# Side-chain replacements in an antibody Fv against a DUF86 protein

The target was a bacterial DUF86 domain-containing protein: MSNEELESFEALTGRFARLSDIIIQKVLRYFDVLDLEDTGTVRDRINRAEKKGVIETAEDFIQIRLLRNEIAHEYKSDTIYAIFESVLELTPILLKSIEKIISYSTRYTDPI

The starting antibody Fv, with its heavy (H:) and light (L:) chains each numbered sequentially, was: VH: EVQLQQSGPVLVKPGASVKISCKASGYDLDKSNIHWVRQSNGKSLEWIGRILNIIGAKSYKHNFKDKASLTVDKSSSTAYMELHSLTSEDSAVYYCARHFTAYWGQGTTLTVSS VL: QAVVTQESALTTSPGETVTLTCRSSTGAVPIGITANWVQEKPDHLFTGLIAGTTLRLPGVPARFSGSLIGDKAALTITGAQTEDEAIYFCALVIGGLRVFGGGTKLTVL

The two are predicted to dock like this:
Amino acid sequence: MSNEELESFEALTGRFARLSDIIIQKVLRYFDVLDLEDTGTVRDRINRAEKKGVIETAEDFIQIRLLRNEIAHEYKSDTIYAIFESVLELTPILLKSIEKIISYSTRYTDPI
Amino acid sequence: EVQLQQSGPVLVKPGASVKISCKASGYDLDKSNIHWVRQSNGKSLEWIGRILNIIGAKSYKHNFKDKASLTVDKSSSTAYMELHSLTSEDSAVYYCARHFTAYWGQGTTLTVSS
Amino acid sequence: QAVVTQESALTTSPGETVTLTCRSSTGAVPIGITANWVQEKPDHLFTGLIAGTTLRLPGVPARFSGSLIGDKAALTITGAQTEDEAIYFCALVIGGLRVFGGGTKLTVL
């Protein structure tokens, strides 16, 4: 893999990991706080997000979290290809959730 | 060198099920994504589904969700595809491939005689 | 449902540069869509060439390169050789699905 190809891989996987963390660890947590719902596990947070309609499928976001954790590990050359393929597959699911997050967030700025 | 060795050709009757194997060597299957593709009439390629082994996730093309079942036995470094309720339209050459299209098995010919 | 389109056939000569293209019916190949290129030789021998649109796989001759040209994915063979006569498939990853083109038959005369 050339230096340019490695930089593109790191940029894409880094953006995936950062967006995953922002959504799961900050945005969904903040919605739970605003909805007066208690903490529990990250899986509980994801399950609540599914019930709220902020994400389509809790299991997809569990897979996103698992992949985010794998990105933090050192890579063998074969592992690099598997991570890259998996990131490209799961990225559309992450991006689709942004639309739903924006829509859901309007409830906090609108009159009751 | 990456090698994918598939099970031999199969002849079955309509309504049967078949299980095709794909044994990997030269790489760690735990960190390899396995895809399944079929080629009908020596022409068109059709993606069936895949397993992302790095996270244990499966996905299927919509028309194969009830037709195919994908599994992996990590201890034997073997991926499997089971095909159900076969019809003559399922006759094709079936391939496993690593990282989608990077490394291909030799193919398994499935013939469903009416 | 996306359709992936390739030239049905191309003819080139040894030493010439030839470019095969691959497009989706749903429009441009955007960021996050990858194109893979596969060579099929007689007796159903499939060999991966390019992954991730531009990544040449190990053991693939340097004359093969992958790129984006406008709204299409492209496979370029710089200095074609007679053994490059084959069918070339592209495959696009679109919305978590993998869609193959119909293949381009490359003749090298």

All structures and binding outcomes described here were predicted by computation, not measured.

## Trial 1. L:Gly96 to Lys

Replacing L:Gly96 in CDR-L3 with Lys was predicted to boost binding greatly. The glycine had only grazed target Glu89. Lysine lay against that residue and formed a salt bridge with target Asp60, while L:Pro58 gained contact with target Tyr81. A long, positively charged side chain plausibly suited these acidic neighbours, although the contribution of charge could not be separated from that of added packing. This variant became the working design.

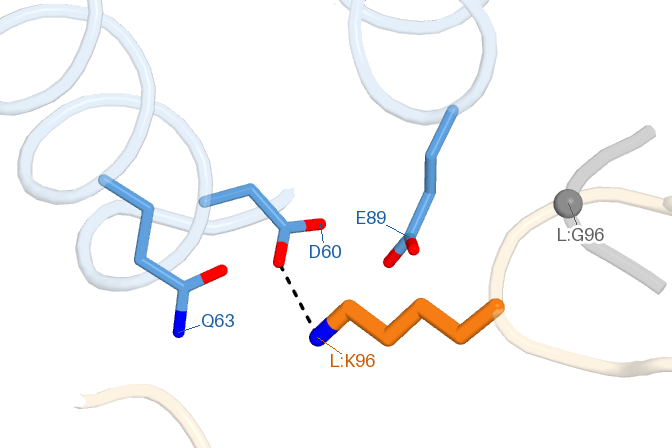
L:Gly96 to Lys, with the old residue in gray, the new one in orange, and target Asp60, Gln63 and Glu89 in blue. Throughout, dashed lines are the polar contacts of just the one model drawn; the text follows the consensus of the predictions, so the two can differ.

## Trial 2. L:Lys96 to Thr

Changing L:Lys96 to Thr gave a variant that ranked worse than the working design. Threonine still rested against target Glu89, but the salt bridge to Asp60 was gone, as was hydrogen bonding between H:His99 and target Asp78. Either loss, or an awkward fit of the branched side chain, may have contributed. Lysine was kept.

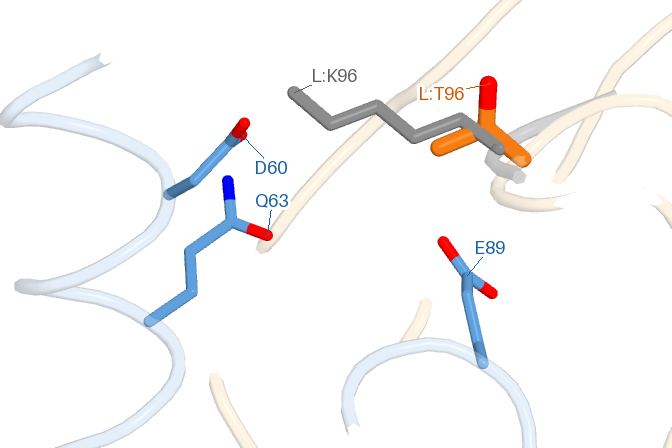
L:Lys96 to Thr beside target Asp60, Gln63 and Glu89.

## Trial 3. H:Leu52 to Gln

In CDR-H2, the replacement of H:Leu52 by Gln was predicted to diminish binding. Leucine had made only glancing contact with target Glu85, Ser86 and Glu89, whereas glutamine hydrogen-bonded to Ser86 and Glu89. Elsewhere, L:Pro58 lost contact with target Tyr81. The new bonds may not have repaid the cost of stripping water from a flexible polar side chain, and leucine stayed.

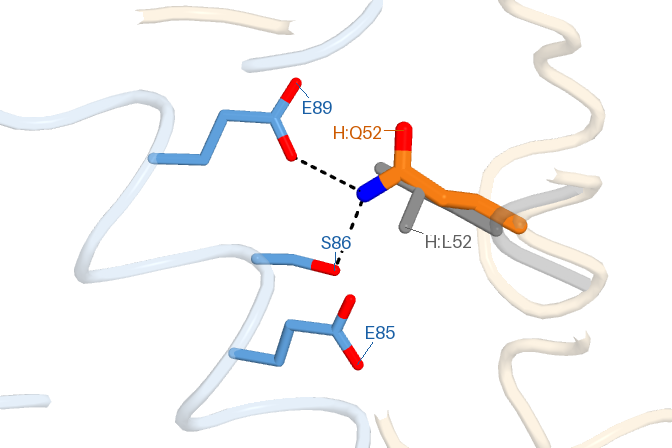
H:Leu52 to Gln with target Glu85, Ser86 and Glu89.

## Trial 4. L:Lys96 to Ile

With L:Lys96 changed to Ile, the design ranked worse. Like threonine, isoleucine preserved the contact with target Glu89 but could not pair with Asp60, and H:His99 again lost a hydrogen bond to target Asp78. Both residues branch close to the backbone, a shape that seemed a poor substitute for lysine. The replacement was dropped.

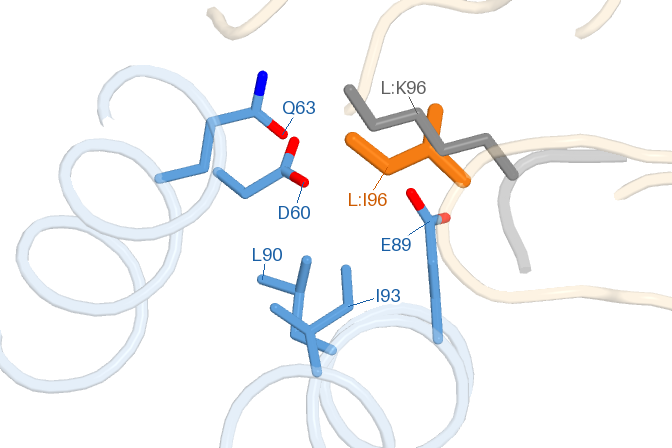
L:Lys96 to Ile among target Asp60, Gln63, Glu89, Leu90 and Ile93.

## Trial 5. H:Asn33 to Tyr

The CDR-H1 replacement H:Asn33 to Tyr ranked far worse and was discarded. Asparagine had nestled against target Ala82 and Glu85, hydrogen-bonding to the Ala82 backbone and to Glu85 and Ser86. The tyrosine variant could not be placed reliably on the target, so its contacts were unknown. Most likely, the bulky ring did not fit where a compact amide had met the polar groups of the helix.

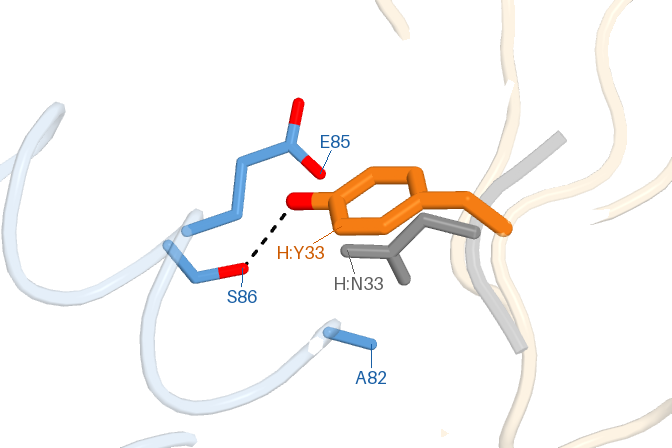
H:Asn33 to Tyr with target Ala82, Glu85 and Ser86.

## Trial 6. H:Ile55 to Thr

Exchanging H:Ile55 in CDR-H2 for Thr was predicted to diminish binding. Isoleucine had covered target Gln63, Leu66 and Leu67, but the smaller, more polar threonine no longer reached Leu67. New contacts of H:Ile54 with target Ala82 and of L:Leu55 with target Met1 evidently did not compensate. This leucine-rich patch appeared to favor the larger hydrophobic residue, which was retained.

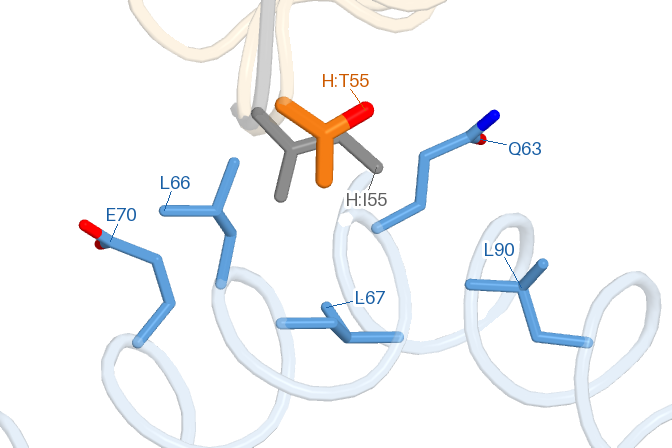
H:Ile55 to Thr near target Gln63, Leu66, Leu67, Glu70 and Leu90.

## Trial 7. H:Thr101 to Phe

The replacement H:Thr101 to Phe, in CDR-H3, ranked better and entered the working design. Neither residue made lasting contact with the target. However, neighbouring H:Phe100 now settled against target Phe84, Glu85 and Leu88, while H:Asn33 and H:His35 lost their packing against target Glu85, and H:His99 its contact with target Ala82. The benefit was probably indirect, perhaps arising from a loop conformation that presented H:Phe100 to a largely hydrophobic surface.

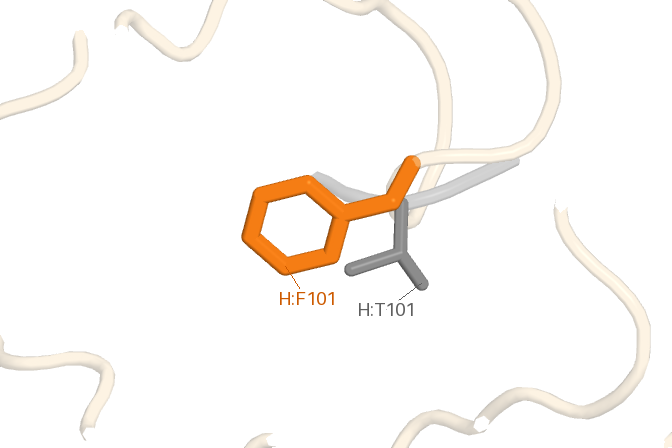
H:Thr101 to Phe, with no target residue near enough to be shown.

## Trial 8. L:Lys96 to Ile

Tried again with H:Phe101 present, L:Lys96 to Ile was predicted to diminish binding. In this background lysine had both a salt bridge to target Asp60 and a hydrogen bond to Gln63. The hydrocarbon side chain of isoleucine could supply neither and kept only the contact with target Glu89. The outcome agreed with trial 4, and lysine remained.

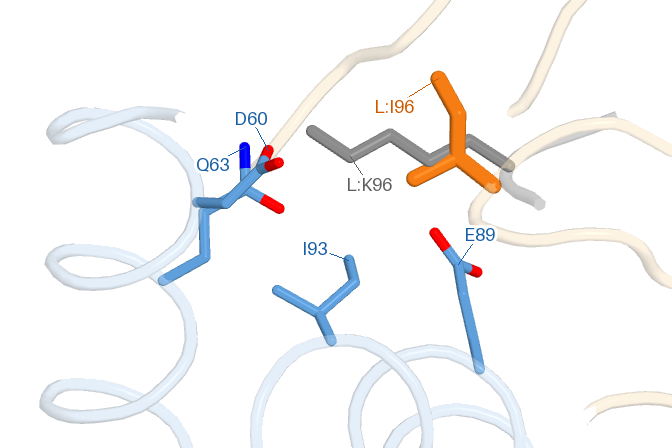
L:Lys96 to Ile alongside target Asp60, Gln63, Glu89 and Ile93.

## Trial 9. H:Asp30 to Thr

Predicted binding was essentially unchanged when H:Asp30 in CDR-H1 became Thr. Neither side chain engaged the target consistently, which probably explained why removing the negative charge mattered little. H:Ile54 gained contact with target Ala82 without evident benefit, and the working design was left as it was.

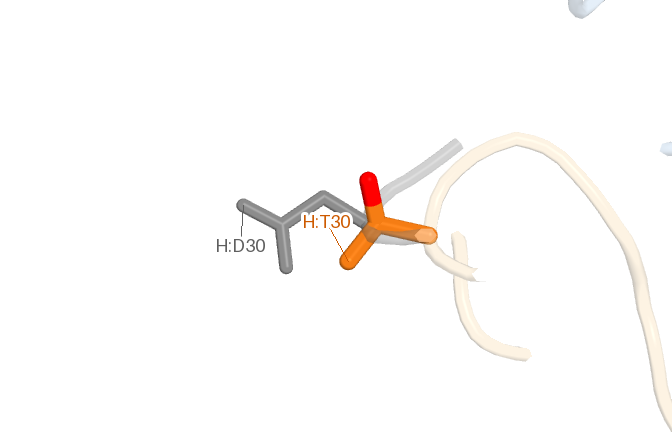
H:Asp30 to Thr, with no target residue within drawing distance.

## Trial 10. L:Leu55 to Ile

The CDR-L2 replacement L:Leu55 to Ile ranked about level with the working design. Leucine had touched target Glu5, and its isomer also reached Phe9 and Phe84. H:His99 regained contact with target Ala82 as well. Either aliphatic residue seemed adequate here, since the broader contact brought no clear advantage. Leucine was carried forward.

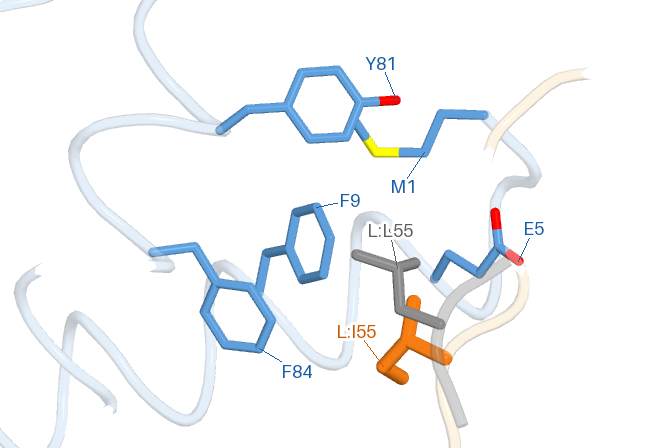
L:Leu55 to Ile with target Met1, Glu5, Phe9, Tyr81 and Phe84.

## Trial 11. H:Ile54 to Asn

Converting H:Ile54 in CDR-H2 to Asn was predicted to diminish binding. Isoleucine had leaned on target Glu70 and Ile83, and asparagine traded those contacts for a hydrogen bond to Ser86. As at H:Ile55, nonpolar packing appeared to be worth more than a polar group, so isoleucine was kept.

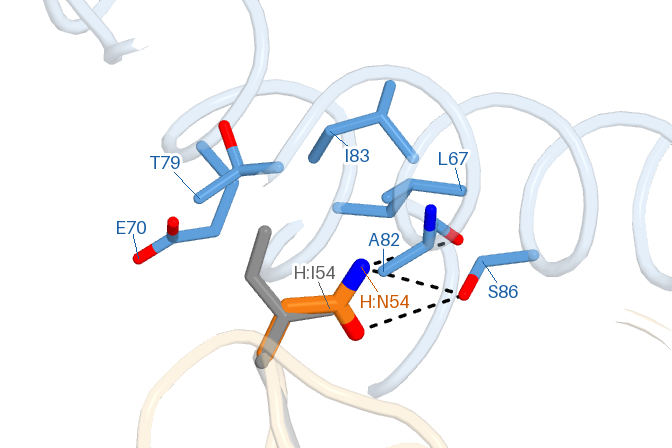
H:Ile54 to Asn among target Leu67, Glu70, Thr79, Ala82, Ile83 and Ser86.

## Trial 12. H:Leu52 to Arg

The variant carrying H:Leu52 to Arg ranked worse and was set aside. Arginine maintained leucine's contact with target Ser86 and added a hydrogen bond to Gln63 and a salt bridge to Glu89, so the contacts alone did not explain the result. Desolvating and immobilizing a long, charged side chain may have been costly, particularly as target Glu89 already had positively charged partners.

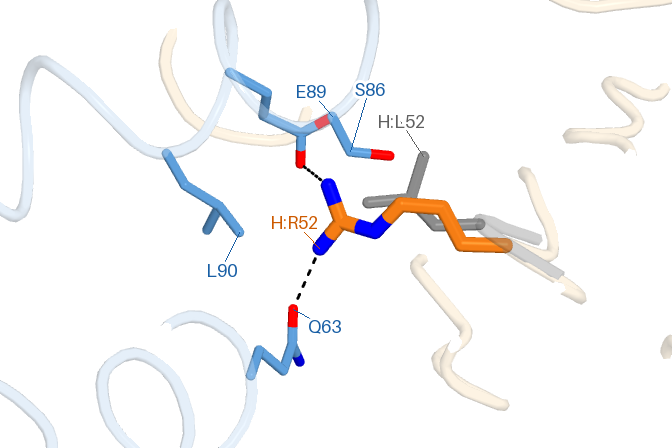
H:Leu52 to Arg beside target Gln63, Ser86, Glu89 and Leu90.

## Trial 13. L:Arg98 to Ser

Shortening L:Arg98 in CDR-L3 to Ser left the ranking about the same. Arginine had formed salt bridges with target Glu85 and Glu89, whereas serine had no persistent contact. Those ion pairs apparently gave little net benefit, perhaps because water and other binder residues could satisfy the glutamates. The working design retained arginine.

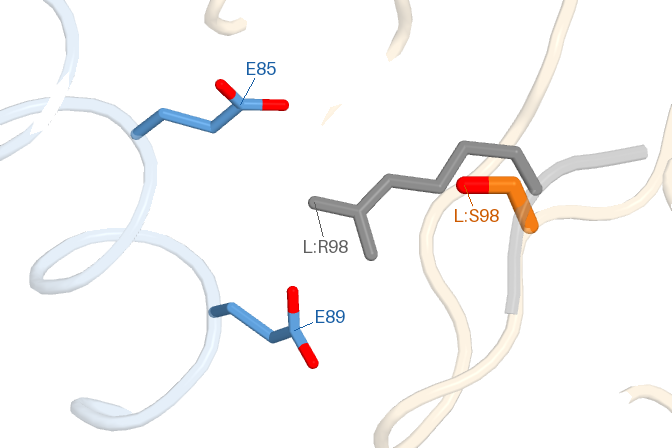
L:Arg98 to Ser with target Glu85 and Glu89.

## Trial 14. H:Ala102 to Ser

In CDR-H3, H:Ala102 to Ser was predicted to boost binding. Neither residue had a stable contact with the target, but nearby H:His99 gained packing against target Ala82 and Glu85. The added hydroxyl may have adjusted or steadied the loop, although the contacts did not reveal how. Serine joined the working design.

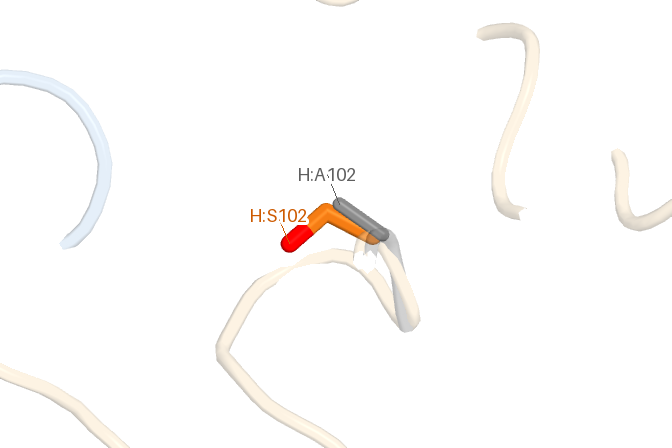
H:Ala102 to Ser, with the target too distant for any residue to be drawn.

## Trial 15. H:Leu52 to Tyr

Replacing H:Leu52 with Tyr made little difference to predicted binding. Tyrosine kept the contact with target Ser86 and extended to Ala82. Meanwhile, H:Asn33 gained packing against target Glu85 but lost its packing and backbone hydrogen bond at Ala82, and H:Lys31 parted from target Thr79. The largely nonpolar ring seemed tolerable, with gains and losses roughly cancelling. Leucine stayed in place.

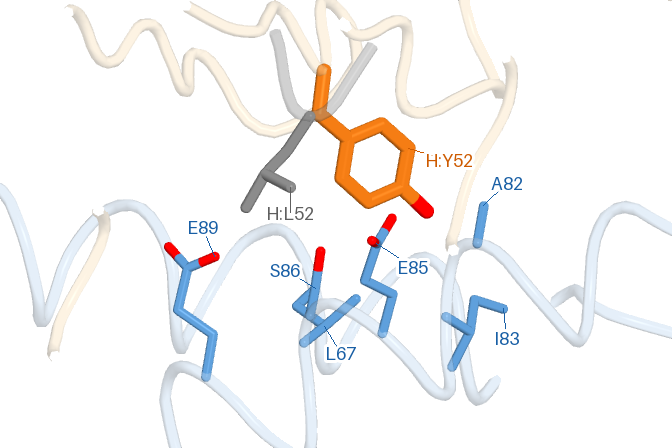
H:Leu52 to Tyr near target Leu67, Ala82, Ile83, Glu85, Ser86 and Glu89.

## Trial 16. H:His99 to Tyr

The CDR-H3 replacement H:His99 to Tyr ranked on a par with the working design and was not adopted. Histidine had lain against target Tyr81, Ala82 and Glu85. Tyrosine kept Tyr81 and Ala82 but exchanged Glu85 for packing and a hydrogen bond at Asp78, while L:Leu57 lost contact with target Tyr81. Either aromatic ring appeared able to cover this stretch of helix.

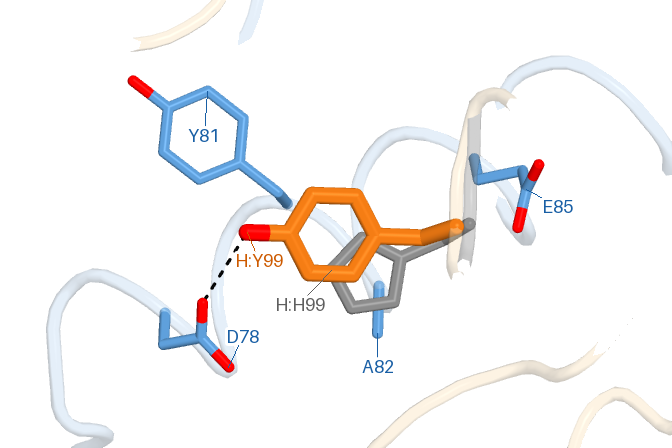
H:His99 to Tyr with target Asp78, Tyr81, Ala82 and Glu85.

## Trial 17. L:Lys96 to Ser

With L:Lys96 changed to Ser, the design ranked about the same. Serine lost the salt bridge to target Asp60 and the hydrogen bond to Gln63, and only brushed Glu89, so the contacts did not account for the outcome. Lysine's charge was evidently dispensable in this background, suggesting that threonine and isoleucine had suffered partly from their branching. Lysine was retained.

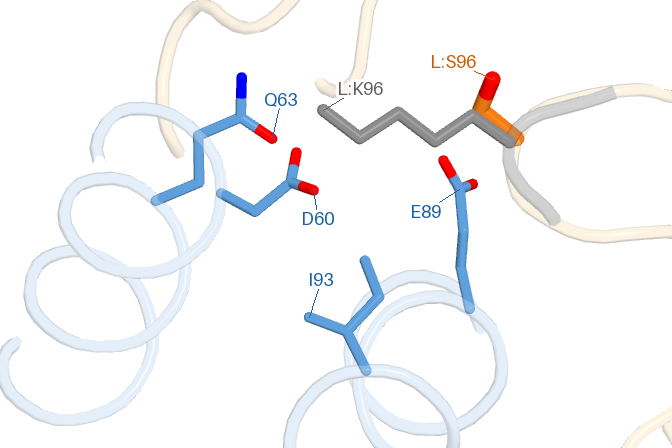
L:Lys96 to Ser beside target Asp60, Gln63, Glu89 and Ile93.

## The final design

The best design combined L:Gly96 to Lys, H:Thr101 to Phe and H:Ala102 to Ser. It ranked far better than the start, and its interface was modelled with confidence.

Its sequence was: VH: EVQLQQSGPVLVKPGASVKISCKASGYDLDKSNIHWVRQSNGKSLEWIGRILNIIGAKSYKHNFKDKASLTVDKSSSTAYMELHSLTSEDSAVYYCARHFFSYWGQGTTLTVSS VL: QAVVTQESALTTSPGETVTLTCRSSTGAVPIGITANWVQEKPDHLFTGLIAGTTLRLPGVPARFSGSLIGDKAALTITGAQTEDEAIYFCALVIGKLRVFGGGTKLTVL

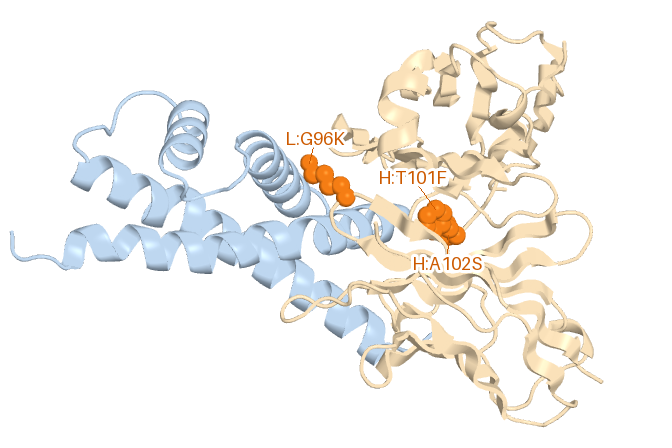
The whole final complex, with the target in pale blue, the binder in pale orange and the side chains that differ from the start as orange spheres.

## What the predictions favored

Much of the modelled interface lay along the target helix spanning Asp78 to Glu89. There the predictions favored compact, polar H:Asn33, which hydrogen-bonded to target Ala82, Glu85 and Ser86, and accepted either His or Tyr at H:99. H:Phe100 covered target Tyr81, Phe84, Glu85 and Leu88, H:His35 bonded to target Glu85, and H:Arg50 paired with target Glu89, although these binder positions were never varied.

In CDR-H2, the predictions favored hydrophobic side chains: Ile at H:54 against target Ala82 and Ile83, Ile at H:55 against target Gln63, Leu66 and Leu67, and Leu or Tyr at H:52. In CDR-H3, H:Phe101 and H:Ser102 were preferred, probably for their influence on neighbouring residues. On the light chain, L:55 accepted Leu or Ile. Lys at L:96, facing target Asp60 and Glu89, far outranked Gly, but Ser did about as well as Lys in the final background, and the salt bridges of L:Arg98 also appeared dispensable.

The predictions argued against a bulky ring at H:33, Thr or Ile at L:96, Gln or Arg at H:52, and small polar residues at H:54 or H:55. In CDR-H2 especially, they favored preserving nonpolar side chains over adding hydrogen bonds or salt bridges.